# A minibinder against a PQQ-binding-like beta-propeller protein

The target is a PQQ-binding-like beta-propeller repeat protein from Anaerolineae, possibly one domain of a longer chain. The site lies toward its C-terminal end, across several strands and their connecting loops.

Target sequence: MELASGKTIWQAQAKRNVTSSPTLAHEIVYVGSHDATVYALDATSGYVIWRFRARRPIVSSPTVHETVVFIGSADGNLYALDTDSGRQLWTYETKGQITCSPAVSHDAVYVGSTDGTLYCLSLRRGELRWRFDTDGRFIASPVITDDMVYIGSTNRTLYALPA

Starting binder, 87 residues: QAAPGPLGKRFDLRIIVVASRLSPRQLERVRAVVAELLKVLEKVPDPEEAVRVQQRFLRAYAKGELLRDPEGRRAFLRENGIPEPSQ

The predicted pose of the binder on its target:
């Protein structure tokens, strides 16, 4: 073993294309795959810590907040998983696909669906706090800034709501 | 190709602010952000591309990279392949 290199190089392979950006938190890399699987990988070794299987592809980046990783799937569900074990803590079903990353502010999680609705769910239990229905589709992630959530819709409308 | 009818390809951005939920200060911030965003979107006719540009713009705004410096807006336009708005 050469002592001068200083870094371990690793790679991991998914069964299908990976179009989401990885999310690093607490030395774990979370990545969603078109094979409908979320992988949690050890950041140092690249070994798989756990896998979680949704029913349809995961095309957006996971969102990590404290001990929870939030995953949107094309199956229409938002999954809240334990960061260390991948155990499902809760799920919330929408009537469309979730193709964008959720956003977290305070004790709420915001997710847009292609069903045209922006959902605000409680962080810990996934209970609906409010929903905002529109006639478009949400295909981009909400942006939270200045205590507001911004989200654009394919109906050529930008929505700005309190966070 | 999602071409509109004989009237052309442009799509106007609409802003719907939930005014009953925003404070006057929040509304002032939204107006400032929207004013700059509309200049960026003037040359982005495709609705799906426009949504992605909106997301990128708002993320840059949230980081403090825009609205302080006209050069910051021009750099954003170049990075996203968006023509500069009319003079």
């Amino acid at each position: 073993m050469e002592l001068a290199s200083g870094k371990t190089i690793w790679q991991a392979q998914a069964k299908r294309n990976v179009t989401s950006s990885p999310t690093l938190a607490h030395e774990i890399v979370y990545v969603g795959s078109h094979d409908a699987t979320v992988y949690a990988l050890d950041a140092t070794s690249g070994y798989v810590i756990w896998r979680f299987r949704a029913r349809r592809p995961i095309v957006s980046s996971p969102t990590v907040h404290e001990t929870v990783v939030f995953i949107g799937s094309a199956d229409g569900n938002l999954y809240a998983l334990d960061t260390d074990s991948g155990r499902q803590l809760w799920t919330y079903e929408t009537k469309g696909q979730i193709t964008c990353s959720p956003a977290v502010s305070h004790d709420a999680v915001y997710v847009g669906s292609t069903d045209g609705t922006l959902y605000c769910l409680s962080l810990r239990r996934g209970e609906l706090r409010w929903r905002f229905d529109t006639d478009g589709r949400f295909i981009a992630s909400p942006v939270i800034t200045d205590d507001m959530v911004y989200i654009g819709s394919t109906n050529r409308t930008l929505y700005a709501l309190p966070a | 190709q999602a071409a509109p009818g004989p009237l052309g390809k442009r799509f106007d951005l609409r802003i719907i602010v939930v005014a009953s939920r925003l404070s006057p200060r929040q509304l002032e911030r939204v107006r400032a952000v929207v004013a700059e965003l509309l200049k960026v979107l003037e040359k982005v006719p495709d609705p799906e591309e426009a949504v992605r540009v909106q997301q990128r713009f708002l993320r840059a705004y949230a980081k403090g990279e825009l609205l302080r410096d006209p050069e910051g807006r021009r750099a954003f336009l170049r990075e996203n392949g968006i023509p500069e708005p009319s003079q």

All structures and outcomes here were computed, and none has been confirmed by experiment. Residues numbered 132 and above belong to the target, and lower numbers to the binder. The starting binder paired a short strand with target R156–L158 and laid two helices against the surface alongside.

## The binder's strand and the loop after it

Step 1 introduced I16L, R21A and R59K, and the variant was predicted to bind about as well as the starting design. In the strand, L16 kept the backbone hydrogen bond to target L158 but lost isoleucine's packing against T157 and Y159. A21 still met P162 from the loop, while K59 in helix 2 only grazed V143. The lost packing apparently mattered little, and the starting design stayed.

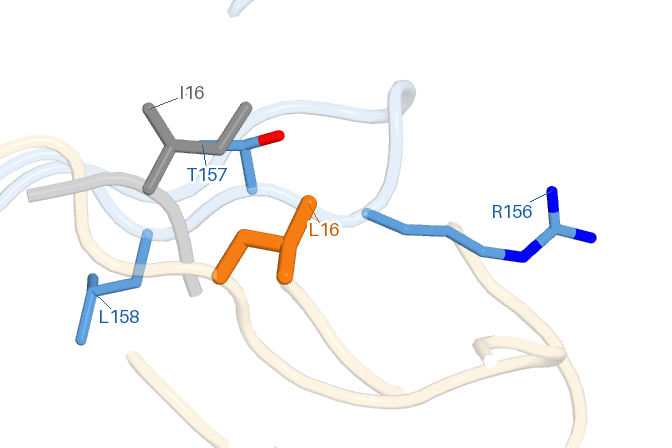
I16L near target R156, T157 and L158, with the old binder laid onto the new pose, the old side chain gray, the new one orange and target residues blue. In every panel, a dashed line is a polar contact in that particular model; only those that persist from model to model count as bonds in the text.

Step 2 combined V18L, L22F and Y61L, and the modelled variant engaged the target far less strongly than the starting design. Loop residue V18 had rested on F132 and L161, L22 on M148 and P162, and Y61 in helix 2 had met T145 and hydrogen-bonded to D146. The variant had no reliable pose, so crowding in the loop and loss of the tyrosine hydroxyl remained only possible causes. It was dropped.

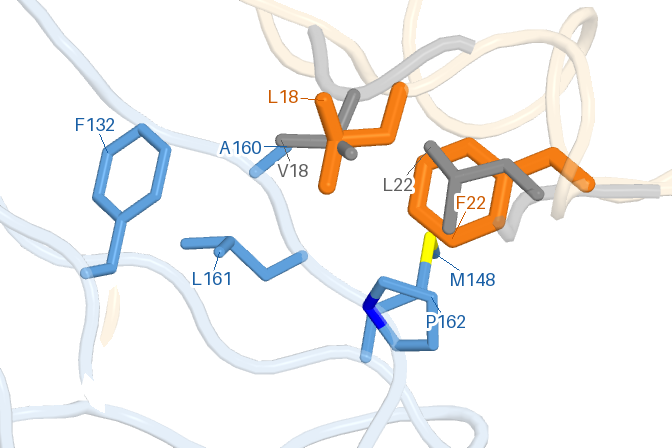
L22F and V18L with target F132, M148, A160, L161 and P162.

## The helices and the target's I139–S141 loop

Step 3 introduced V34A and R52F, and the prediction was tighter binding. In helix 2, R52 had hardly reached I139, whereas F52 packed against both I139 and A140, and its neighbor V51 also gained I139. An aromatic ring plausibly suited this nonpolar patch better than a charged side chain. In helix 1, A34 gave up a faint contact with L158. Neither substitution was tested alone, and both were carried forward.

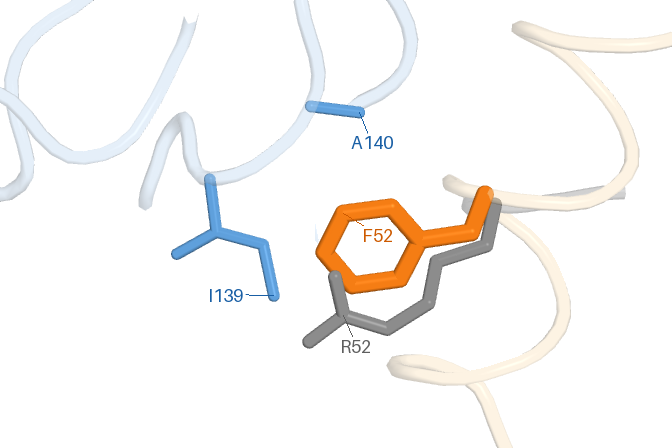
R52F beside target I139 and A140.

In step 4, the calculations indicated that R21E, R29E and Q55M disfavored complex formation relative to the best design so far. E21 lost a light contact with P162. In helix 1, E29 exchanged a salt bridge with D146 for hydrogen bonds to T145 and Y150, bringing its negative charge near D147. In helix 2, M55 spread over A140, P142, V143, Y150 and I151 but lost glutamine's hydrogen bonds to S141. Charge repulsion and the missing polar bonds may have outweighed the extra packing, and the set was discarded.

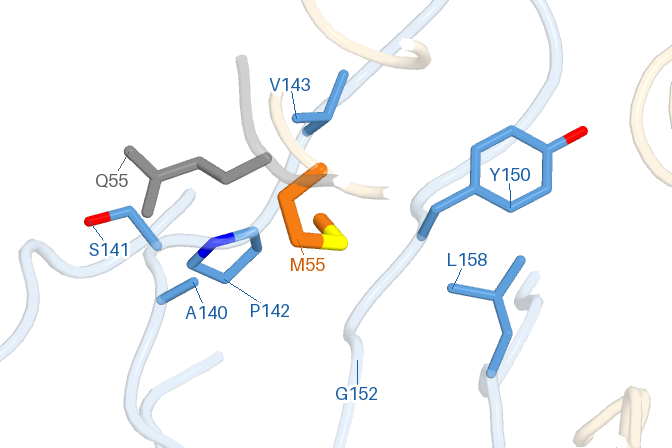
Q55M among target A140, S141, P142, V143, Y150, G152 and L158.

For step 5, with R14W, S20T and Q55R, binding was expected to be far weaker than that of the best design so far. W14 lay against R156 and T157 without any of arginine's hydrogen bonds, and I16 lost its backbone bond to L158. R55 touched S141 but made no hydrogen bond to it, while loop position 20 stayed free of steady contact. Polar links at two parts of the site had gone together, so the blame could not be divided. None of these substitutions was kept.

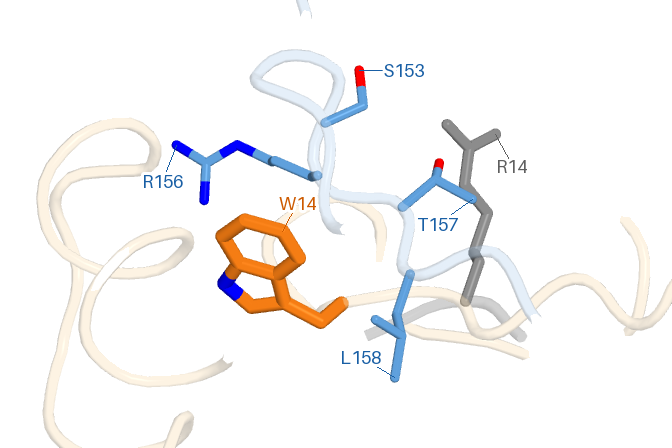
R14W near target S153, R156, T157 and L158, with the old binder laid onto the new pose.

## Along the paired strands

According to the prediction, the I16R and V18A variant of step 6 bound much like the best design so far. R16 preserved the packing on T157 and Y159, probably through its long aliphatic stem, along with the backbone bonds to L158 and A160. A18 lost F132 and only brushed L161 and its neighbors, suggesting that valine's packing was dispensable here. The best design was unchanged.

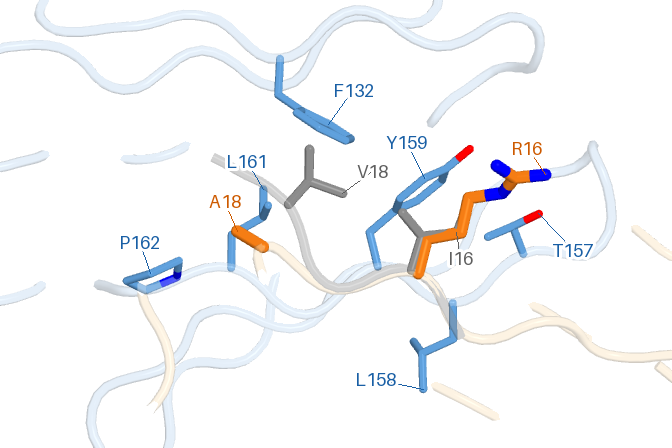
I16R and V18A with target F132, T157, L158, Y159, L161 and P162.

Step 7 paired L13F with V51A, and the modelled variant engaged the target less strongly than the best design so far. Just before the strand, F13 met R156 and L158 where leucine had met T157. A51 barely reached I139, A140, G152 and S153, all of which valine had packed against. Either the repositioned bulk or the thinner packing could have been responsible, and the pair was dropped.

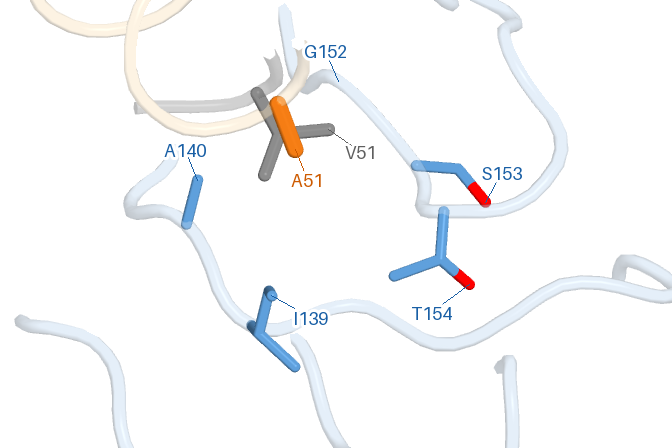
V51A facing target I139, A140, G152, S153 and T154.

Step 8 introduced R14D, I16R and Q54E, with binding predicted to hold steady. D14 kept only the backbone pairing with R156, and R16 retained T157 and L158 but lost Y159 and A160. Position 54 in helix 2 skimmed G152 and L158 both before and after. The strand appeared to tolerate partial loosening, but the set was not adopted.

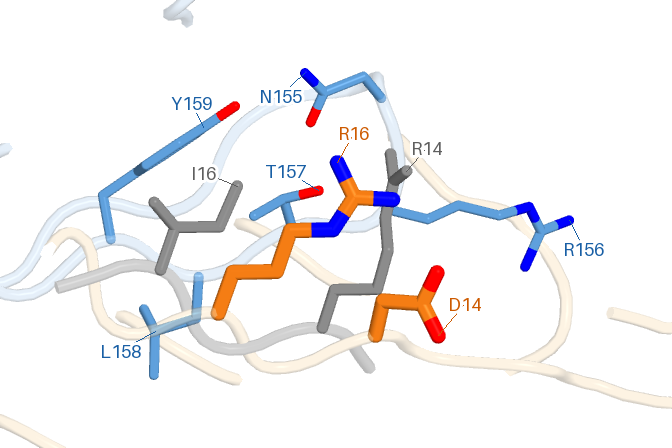
I16R and R14D along target N155, R156, T157, L158 and Y159.

## The helical face and the strand beside it

In step 9, the calculations indicated that V33I, Q55E and L77A favored complex formation over the best design so far. E55 kept glutamine's hydrogen bonds to the backbone and side chain of S141 but no longer packed on A140. A carboxylate is a strong acceptor and may have suited that serine better. I33 in helix 1 only brushed D146 and Y150, and position 77 in helix 3 had no steady target contact in either form. The contacts did not clearly explain the gain, and all three substitutions were carried forward.

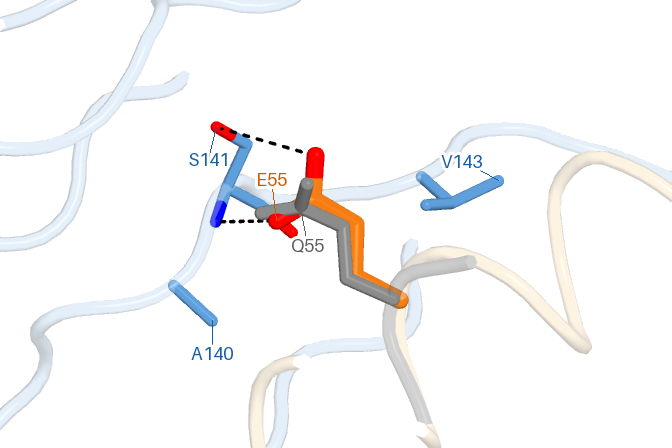
Q55E beside target A140, S141 and V143.

For step 10, with R14Q and I15Y, binding was expected to be on par with the best design so far. Q14 lost all steady contact, Y15 met T157 where isoleucine had met L158, and I16 lost its backbone bonds to L158 and A160. The contacts did not explain why this cost so little, though it argued against lost strand pairing as the sole cause in step 5. The pair was not kept.

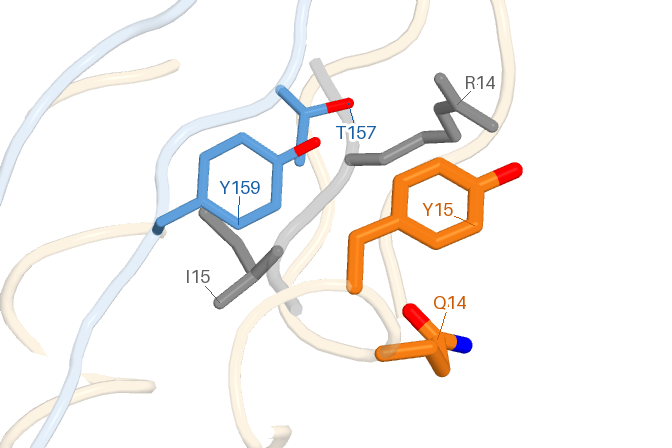
R14Q and I15Y near target T157 and Y159, with the old binder laid onto the new pose.

According to the prediction, step 11's F52L, E55Y and Y61F variant bound worse than the best design so far. L52 lost I139 and barely reached A140. Y55 lay against S141 and V143 without glutamate's hydrogen bonds. F61, lacking the hydroxyl that had bonded to D146, also lost T145. Helix 2 had thus loosened at three points, any of which might have mattered, and the set was discarded.

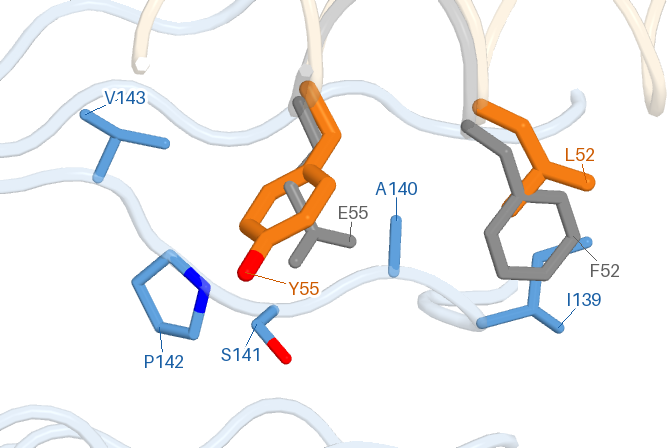
E55Y and F52L with target I139, A140, S141, P142 and V143.

## The connecting loop and the helix flanks

Step 12 combined S20D, L22A and V51A, and the modelled variant engaged the target about as strongly as the best design so far. Like serine, D20 made no steady contact. A22 lost M148 and only grazed P162, while A51 lost I139 and skimmed A140, G152 and S153. Both larger side chains seemed dispensable in this background, but the best design stood.

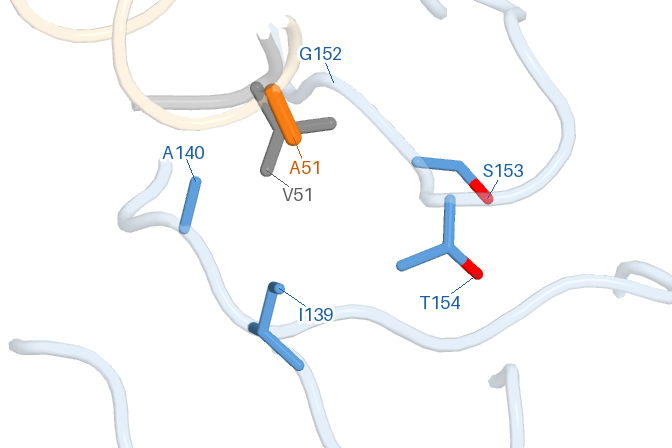
V51A with target I139, A140, G152, S153 and T154.

Step 13 introduced D12P and L22A, and the prediction was steady binding. Loop position 12 brushed R156 as either residue. A22 again lost M148, while Q26 in helix 1 gained a hydrogen bond to the D147 backbone, perhaps compensating. Neither substitution was kept.

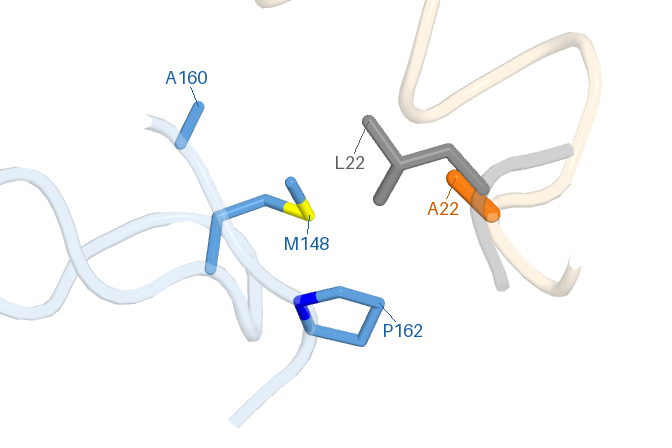
L22A near target M148, A160 and P162.

In step 14, the calculations indicated that S20D with V51A was neutral toward complex formation. D20 now lightly met A160 and P162, and A51 again gave up valine's close packing. This suggested that step 7's loss owed something to L13F or to the earlier background. The pair was not adopted.

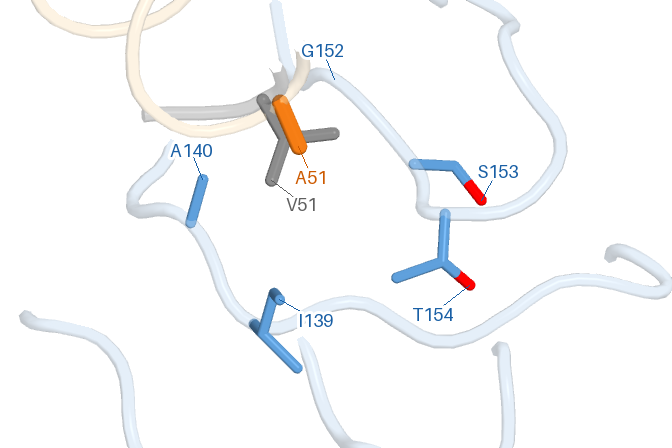
V51A opposite target I139, A140, G152, S153 and T154.

For step 15, with R29K and Q54N, binding was expected to match the best design so far. K29 kept arginine's packing on D146 and formed a salt bridge that R29 lacked in this background. N54 skimmed G152 and L158 as glutamine had. Both conservative changes fitted without evident benefit, and neither was kept.

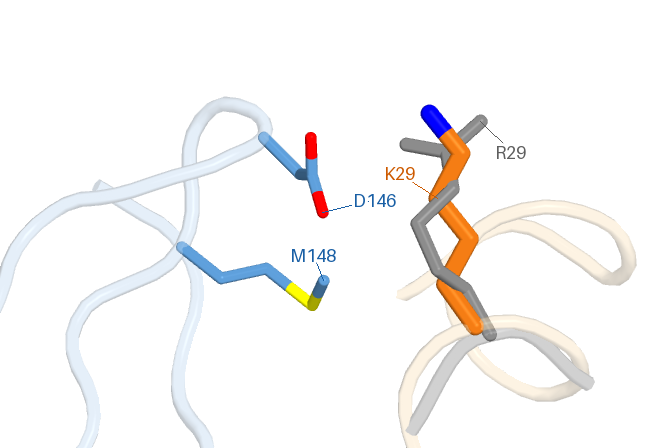
R29K beside target D146 and M148.

## The interface as a whole

The best design overall came from step 9 and carried V33I, V34A, R52F, Q55E and L77A. It had a confidently modelled interface and was predicted to bind far better than the start.

Final binder: QAAPGPLGKRFDLRIIVVASRLSPRQLERVRAIAAELLKVLEKVPDPEEAVFVQERFLRAYAKGELLRDPEGRRAFARENGIPEPSQ

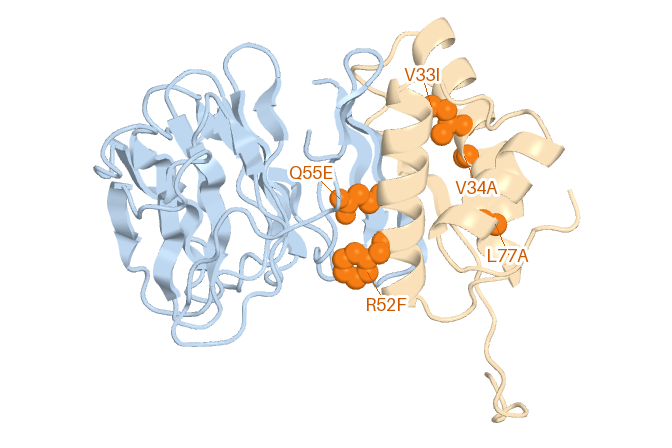
The final complex, with the target pale blue, the binder pale orange and side chains that differ from the start as orange spheres.

Since substitutions were always tested in groups, each preference is an inference. The predictions favor a well-seated helix 2, with an aromatic residue at 52 over target I139 and A140, a hydrogen-bond acceptor such as glutamate at 55 facing S141, and tyrosine at 61 reaching D146. Every variant that put methionine, arginine or tyrosine at 55, or removed Y61, fared worse. The binder's E48 salt bridge to R137 and the nonpolar packing of V30 and L58 around Y150 persisted from start to finish, though those positions were never varied.

Binder residues 14–16 pair with the target's edge strand and accept varied side chains, while 18, 22 and 51 can tolerate alanine. The predictions favor a positive charge over a negative one at 29, near D146 and D147. They also advise caution with added bulk at 13, 14, 18 and 22, and against trading the hydrogen bonds to S141 for broader nonpolar contact.